# Side-chain swaps in a minibinder for a DUF2190 protein

The target is a DUF2190 family protein from Rhizobiaceae.

Target sequence: MIDYGGLLLAPLYDVYGVPAILTLDDIDATTADLTAIDKTAGVAVGDNIAVGTVEPGAVIRLSELIAAGLTRESLDGATITFSGNVWRVASHHPKPVPSGEAAGEIILILELQ

Starting binder: HNALARYMYEGRNPDANPELRRIIAEAFLEVVDENPGFTPDGYDTLPDYKYMAQRIAERVLEKLAQ

A model of the two together, with the target as the first chain:
Amino acid sequence: MIDYGGLLLAPLYDVYGVPAILTLDDIDATTADLTAIDKTAGVAVGDNIAVGTVEPGAVIRLSELIAAGLTRESLDGATITFSGNVWRVASHHPKPVPSGEAAGEIILILELQ
Amino acid sequence: HNALARYMYEGRNPDANPELRRIIAEAFLEVVDENPGFTPDGYDTLPDYKYMAQRIAERVLEKLAQ
Repeated sequence: MIDYGGLLLAPLYDVYGVPAILTLDDIDATTADLTAIDKTAGVAVGDNIAVGTVEPGAVIRLSELIAAGLTRESLDGATITFSGNVWRVASHHPKPVPSGEAAGEIILILELQ
Repeated sequence: HNALARYMYEGRNPDANPELRRIIAEAFLEVVDENPGFTPDGYDTLPDYKYMAQRIAERVLEKLAQ
């Protein structure tokens, strides 16, 4: 079985990722450190910002949530902070690798706080 | 090759293997450059994870053999 996490996703996040802090919507305001792919800047190339509102986004790895003792459902109502901005997670959608969802990613649709 | 990468990456101190992390990152960048249809920052593009991971593994093994 190919190790997609170690051979593809790890170098992808090492090269393109930014440090991020996930803050949960729970009583304790639990935080987790992770690496995110910033999709907020990619929208400018498509001119969507010039025409109207475009949903900024980010991508994270499910393995980082699992390592922090979290699940994808932990993202409900959460915020994620990177590059000096606090973003509300409006929705989240799995993006599996061929070996399954657990080694895959999660697409986040973000709203600026 | 996948087992080797996982063993060296997961079973070693990352600070003790910065050269391996660099080699994997270099292999990744080279394979991406050779495959212009792969857009790692695109929302609508489905990356060919299997093909890309195989090419990266081959490139890492080539670099380690030098």

All structures and effects on binding are computed predictions, not measurements.

## 1. Asp15 to Tyr, Ala57 to Lys

The binder's loop residue Asp15 has no steady target contact, while Ala57 in helix 3 grazes target Leu7. The predicted call on these swaps: better.

Tyr15 lies against target Ala10, Pro11 and Asp14 and hydrogen-bonds to Asp14, while Lys57 rests on target Leu7. Both longer side chains probably cover surface that was out of reach. This candidate becomes the parent, the design that receives further swaps.

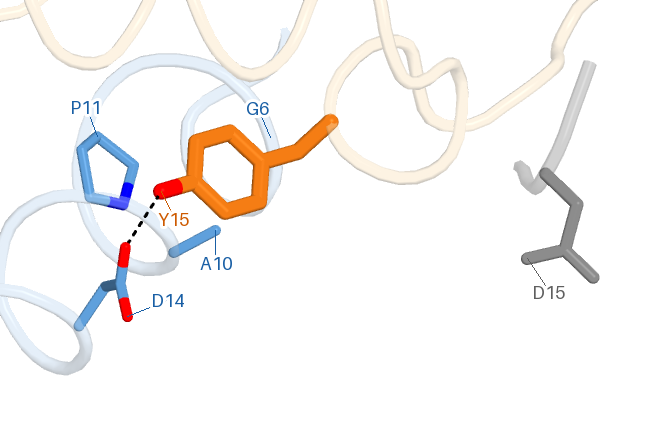
Asp15 (gray, overlaid on the new pose) to Tyr (orange), with target Ala10, Pro11 and Asp14 in blue. Throughout, dashed lines are the polar contacts of just the one model drawn; the text follows the consensus of the predictions, so the two can differ.

## 2. Arg21 to Lys, Ile24 to Arg, Phe38 to Ile

In helix 2, Arg21 has no steady contact and Ile24 meets target Leu7 and Pro11; loop residue Phe38 touches target Leu12. The predicted effect on binding is strongly detrimental.

The pose shifts. Lys21 reaches target Asp14, but Arg24 keeps only Pro11 and Ile38 loses Leu12. Reduced nonpolar contact is a likely cause. The parent stays.

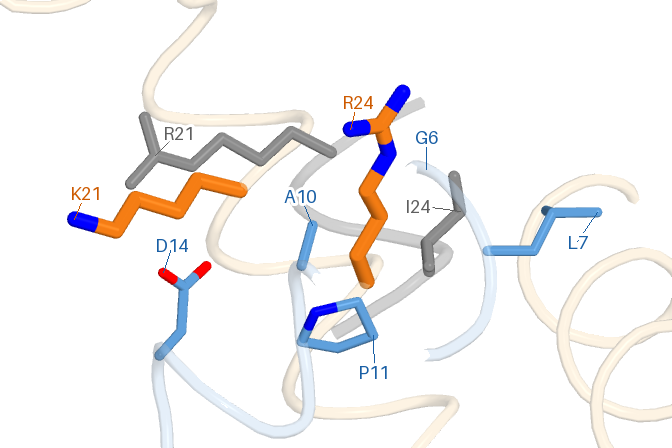
Ile24 to Arg and Arg21 to Lys, near target Leu7, Pro11 and Asp14.

## 3. Leu46 to Glu, Lys50 to Asp

Loop residue Leu46 brushes target Lys95, and Lys50 in helix 3 brushes target Ile2 and Tyr4. So altered, the binder is predicted to bind less readily.

Asp50 hydrogen-bonds to Tyr4, while Glu46 finds no steady partner. The new bond may not repay the cost of drawing water away from the carboxylates. Neither swap is kept.

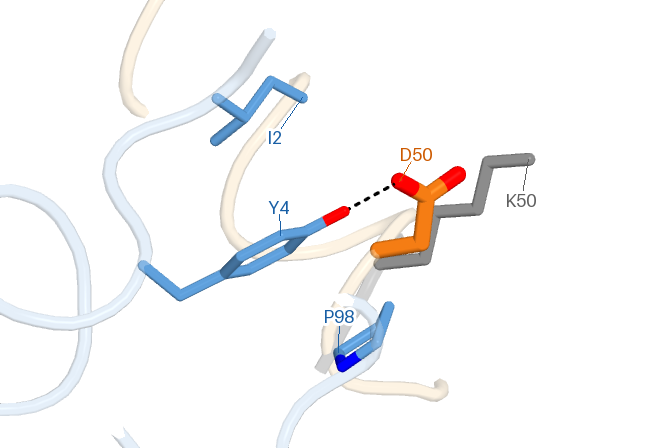
Lys50 to Asp, near target Ile2, Tyr4 and Pro98.

## 4. Asn13 to Lys, Ile24 to Tyr

Loop residue Asn13 skims target Gly6, and Ile24 sits against target Leu7 and Pro11. If the binder takes these swaps, the complex is expected to form far less readily.

The binder cannot be placed reliably, so contacts offer no explanation. Tyrosine may be too bulky for the isoleucine's place. The parent stands.

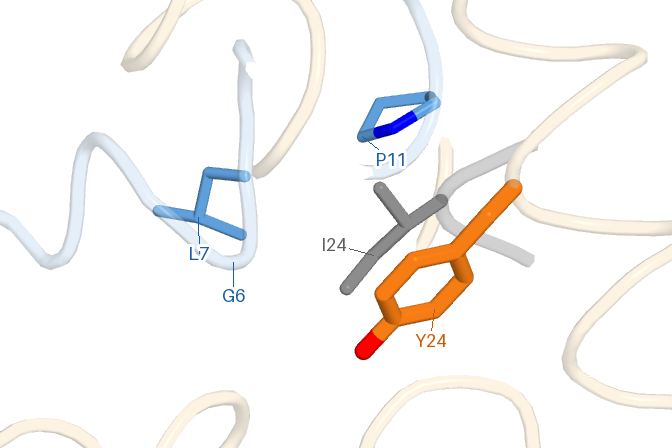
Ile24 to Tyr, near target Gly6, Leu7 and Pro11.

## 5. Tyr15 to Asp, Lys50 to Asp

Tyr15 covers target Ala10, Pro11 and Asp14, while Lys50 lightly touches target Ile2 and Tyr4. Swapping in the aspartates leaves a weaker predicted binder.

Asp50 again hydrogen-bonds to Tyr4, but Asp15 loses the ring's contacts and binder Ile24 slips off target Leu7. A short acid probably suits this partly nonpolar, partly acidic patch poorly. The candidate is dropped.

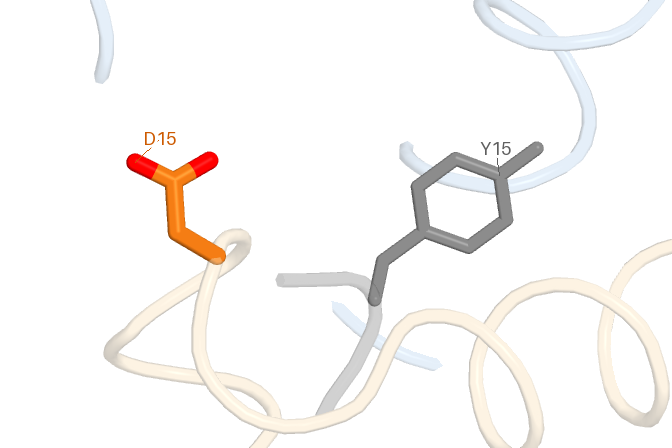
Tyr15 to Asp, with the old binder overlaid on the new pose.

## 6. Met8 to Arg, Leu46 to Lys, Tyr49 to Leu

Met8 in helix 1 grazes target Met1 and Asp3, and Leu46 grazes target Lys95. Tyr49 in helix 3 nestles among target Tyr4, Leu8, Lys95, Val97 and Pro98, hydrogen-bonding to target Glu105. The variant's modelled grip is looser than before.

The pose shifts, Arg8 and Lys46 make no lasting contact, and Leu49 retains only Leu8. Leucine lacks tyrosine's reach and hydroxyl, which plausibly contributes. The parent stays.

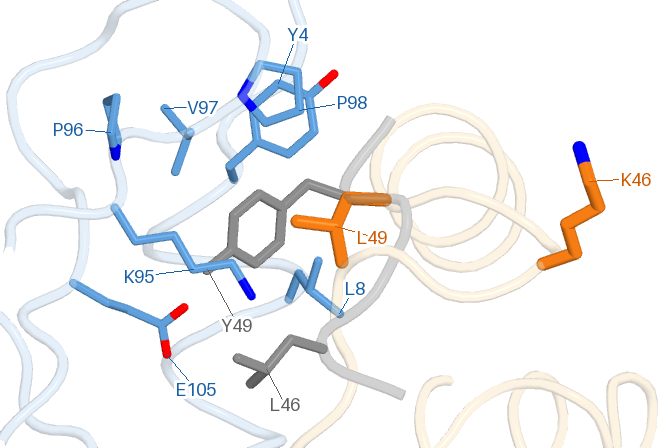
Tyr49 to Leu and Leu46 to Lys, near target Leu8, Lys95, Val97 and Glu105.

## 7. Ile24 to Arg, Met52 to Gln

Ile24 rests on target Leu7 and Pro11, and Met52 in helix 3 just reaches target Leu8. The predicted call: far worse.

No dependable pose emerges to explain this. As in candidates 2 and 4, a larger, more polar residue replaces Ile24, suggesting that the site prefers a compact hydrocarbon. Neither swap is kept.

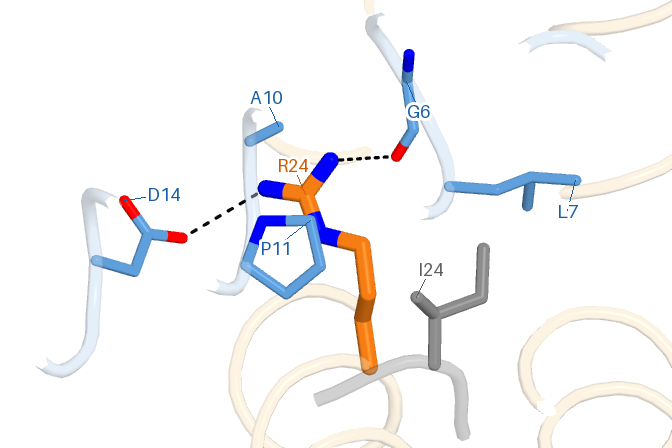
Ile24 to Arg, near target Leu7, Pro11 and Asp14.

## 8. Tyr15 to Met, Ala53 to Val

Tyr15 spans target Ala10, Pro11 and Asp14, while Ala53 in helix 3 touches target Tyr4. The computed effect on binding is detrimental.

Met15 keeps only Ala10. Val53 adds target Ile2, Leu7 and Leu8, though binder Gln54 loses Ile2. Valine may crowd the site, or its gains may not offset the missing ring and hydrogen bond. The parent stands.

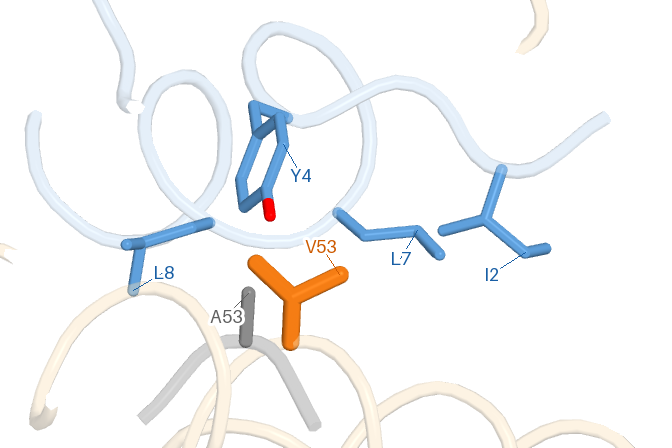
Ala53 to Val, near target Ile2, Tyr4, Leu7 and Leu8.

## 9. Ala25 to Lys, Asp41 to Glu, Gly42 to Asp

Ala25 in helix 2 skims target Pro11. Loop residues Asp41 and Gly42 brush target Lys39, and Asp41 also brushes target Ile37. So altered, the binder is predicted to bind more readily.

Lys25 lies along target Val15 and forms a salt bridge with target Asp14. Glu41 makes a backbone hydrogen bond to Lys39, which Asp42 only grazes. Lysine's hydrocarbon stem and charged tip seem well matched to its neighbours, though its share is not isolated. This candidate becomes the parent.

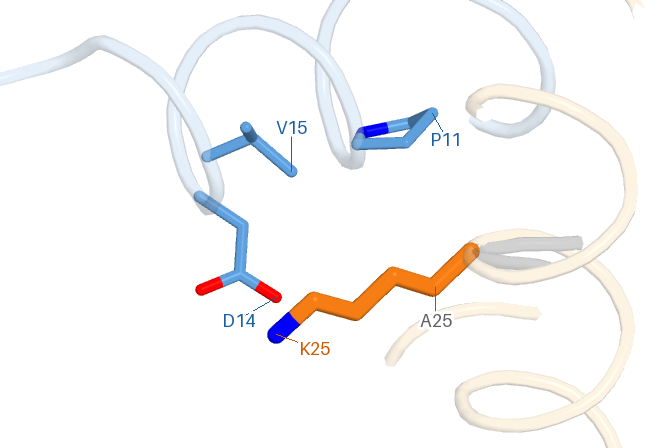
Ala25 to Lys, near target Pro11, Asp14 and Val15.

## 10. Tyr15 to Gly, Ile56 to Tyr

Tyr15 covers target Ala10, Pro11 and Asp14, and Ile56 in helix 3 meets target Leu7 and Leu8. If the binder takes these swaps, the complex is expected to form far less readily.

The pose is too uncertain to interpret. Glycine removes the ring, and Tyr56 may crowd the leucines. The parent stays.

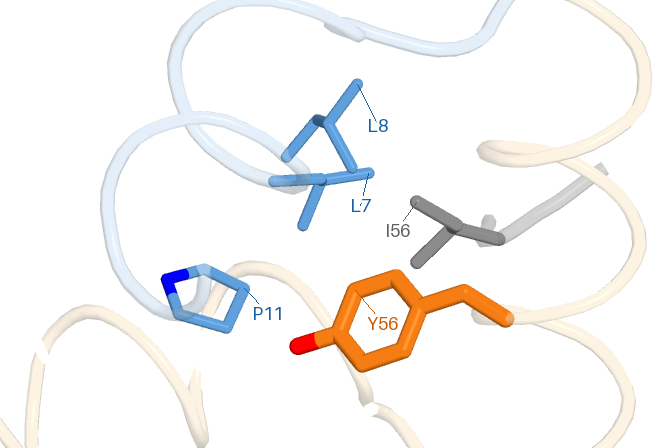
Ile56 to Tyr, near target Leu7, Leu8 and Pro11.

## 11. Glu41 to Gly, Gln54 to Glu

Glu41 has a backbone hydrogen bond to target Lys39, and Gln54 in helix 3 touches target Ile2. Swapping in glycine and glutamate leaves a stronger predicted binder.

Gly41 only skims target Ile37, Lys39 and Val59, and Glu54 stays on Ile2. Elsewhere, binder Asp42 gains a backbone hydrogen bond to target Lys95, while binder Tyr43 and Tyr49 reach target Ile107 and Leu9 respectively. Glycine's flexibility may let the loop settle more closely. This candidate becomes the parent.

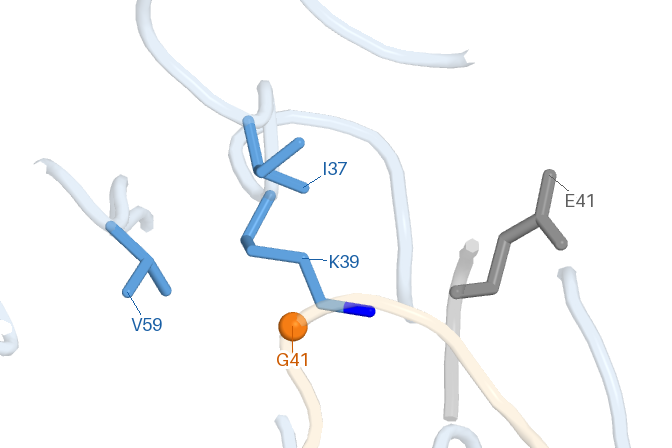
Glu41 to Gly, with the old binder overlaid on the new pose, near target Ile37, Lys39 and Val59.

## 12. Arg12 to Thr, Lys50 to Tyr, Ile56 to Lys

Loop residue Arg12 grazes target Asp3, Lys50 grazes target Tyr4 and Pro98, and Ile56 sits against target Leu7 and Leu8. The variant's modelled grip is much looser than before.

Thr12 remains marginal and Tyr50 engages target Val97 and Pro98, but Lys56 loses Leu7. Binder Leu4, Phe28 and Phe38 also lose contacts with target leucines. A charge at position 56 probably unsettles this nonpolar patch. The candidate is dropped.

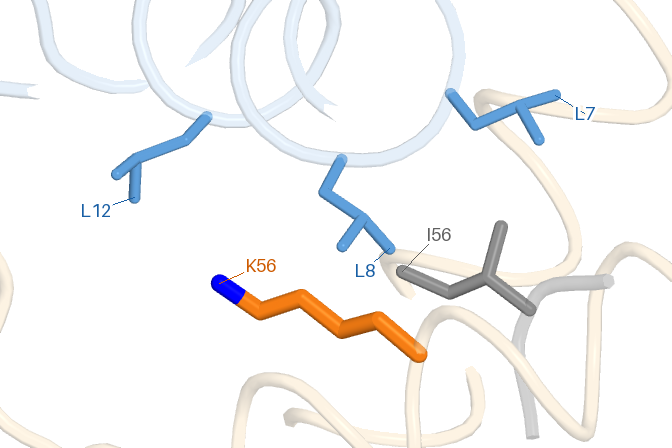
Ile56 to Lys, near target Leu7, Leu8 and Leu12.

## 13. Pro14 to Thr, Phe38 to Leu

In the binder's loops, Pro14 rests on target Gly6 and Phe38 on target Leu12. The predicted call: worse.

Thr14 merely brushes target Asp3, and Leu38 has no steady contact. Binder Pro40 loses Leu12 and its backbone hydrogen bond to target Lys39. The original rings may hold their loops in position. The parent stands.

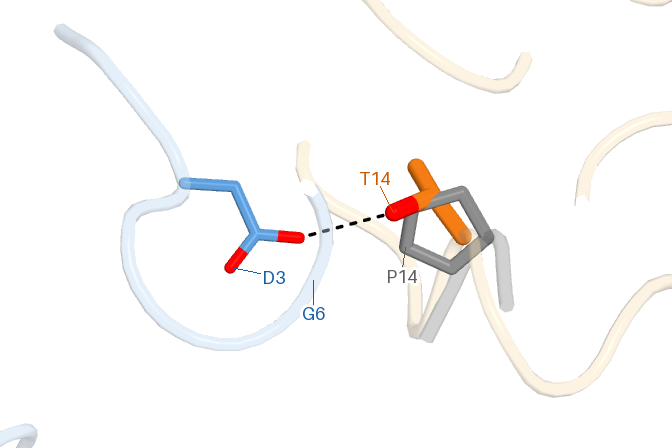
Pro14 to Thr, near target Asp3 and Gly6.

## 14. Tyr15 to Asp, Lys25 to Ala

Tyr15 and Lys25 both engage target Asp14, by hydrogen bond and salt bridge, and cover nearby nonpolar surface. The computed effect on binding is strongly detrimental.

Asp15 has no lasting contact, and Ala25 only grazes target Pro11. Depriving Asp14 of these partners, while uncovering its surroundings, is the likely cause. Neither swap is kept.

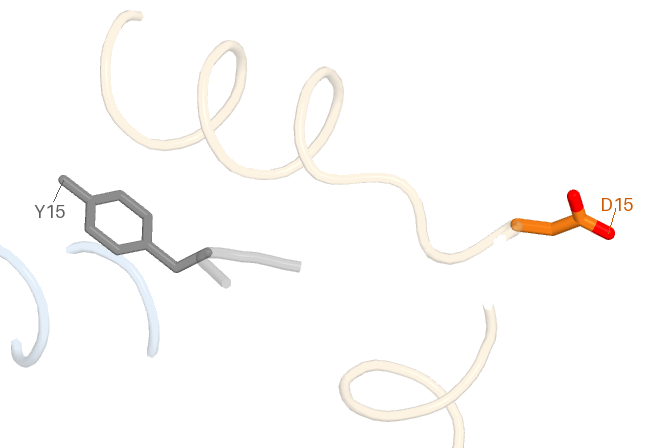
Tyr15 to Asp, with the parent superimposed on the new pose.

## 15. Pro40 to Ser, Tyr49 to Val

Loop residue Pro40 touches target Leu12 and Tyr16, with a backbone hydrogen bond to target Lys39. Tyr49 meets target Leu8, Leu9 and Val97 and hydrogen-bonds to target Lys95 and Glu105. So altered, the binder is predicted to bind less readily.

Ser40 keeps only Tyr16, and Val49 reaches only target Tyr4 and Leu8. The lost hydrogen bonds and reduced coverage probably both matter. The parent stays.

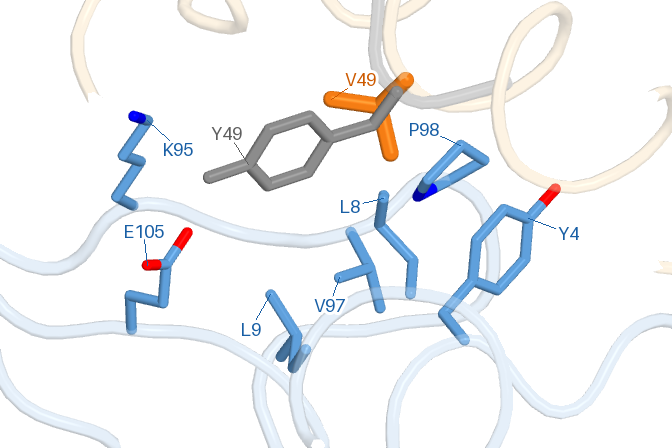
Tyr49 to Val, near target Tyr4, Leu8, Lys95 and Glu105.

## 16. Asp42 to Ser, Glu54 to Gln

Asp42 has a salt bridge with target Lys39 and a backbone hydrogen bond to target Lys95; Glu54 touches target Ile2. If the binder takes these swaps, the complex is expected to form about as readily.

Ser42 keeps the backbone bond without the salt bridge, and Gln54 keeps Ile2, suggesting that neither charge is essential. The parent is retained.

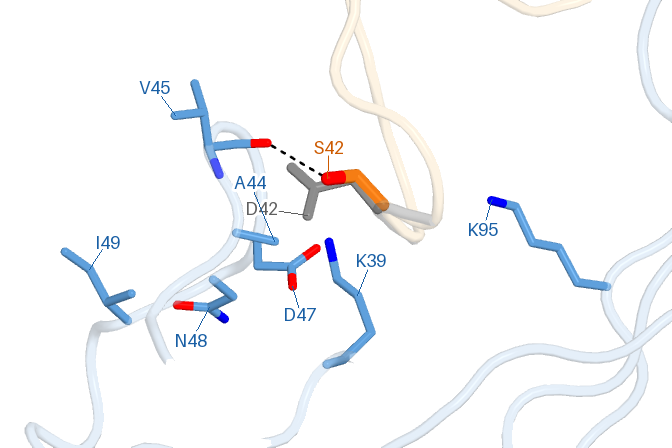
Asp42 to Ser, near target Lys39 and Lys95.

## 17. Phe38 to Pro, Ile56 to Glu

Phe38 leans on target Leu12, and Ile56 on target Leu7 and Leu8. Swapping in proline and glutamate leaves a weaker predicted binder.

Pro38 loses Leu12, and Glu56 only skims the target. Binder Pro40 disengages, although binder Tyr43 gains target Leu12, Ile37 and Val59. A rearranged loop and a charge beside leucines are plausible costs. The candidate is dropped.

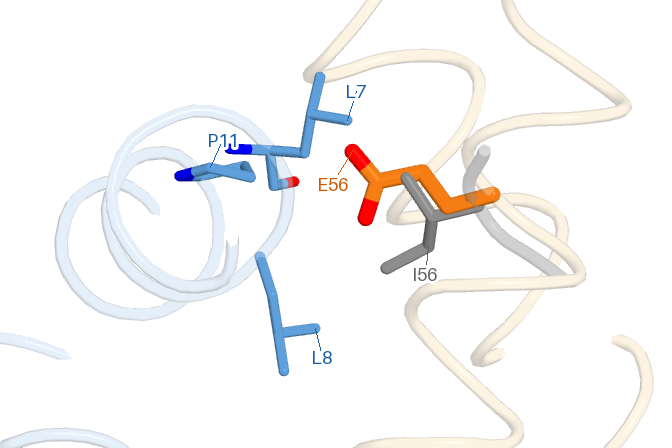
Ile56 to Glu, near target Leu7, Leu8 and Pro11.

## What the target wants

Candidate 11 is the best overall, with predicted binding far better than the start's. It carries Tyr15, Lys25, Gly41, Asp42, Glu54 and Lys57.

Final binder: HNALARYMYEGRNPYANPELRRIIKEAFLEVVDENPGFTPGDYDTLPDYKYMAERIKERVLEKLAQ

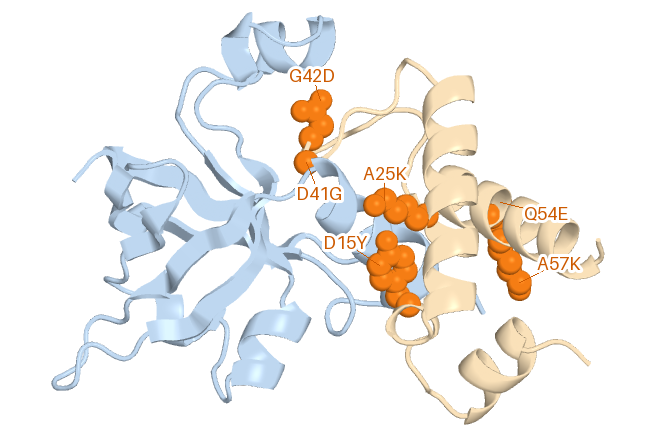
The final complex, with the target pale blue, the binder pale orange and side chains that differ from the start as orange spheres.

Every candidate combines swaps, so single-position preferences are inferences. The predictions favor nonpolar cover for the target helix bearing Leu7, Leu8, Pro11 and Leu12. The binder supplies it through compact Ile24 and Ile56 and the rings of Phe38, Pro40 and the unvaried Phe28.

Around this core, they favor side chains that combine packing with a polar bond: binder Tyr15 and Lys25 at target Asp14, and binder Tyr49 at target Lys95 and Glu105. Glycine appears to suit binder position 41, while charge at 42 and 54 seems optional.

The predictions disfavor charged or bulky aromatic residues at binder positions 24 and 56, smaller replacements at 15, 38 and 49, and loss of the loop prolines.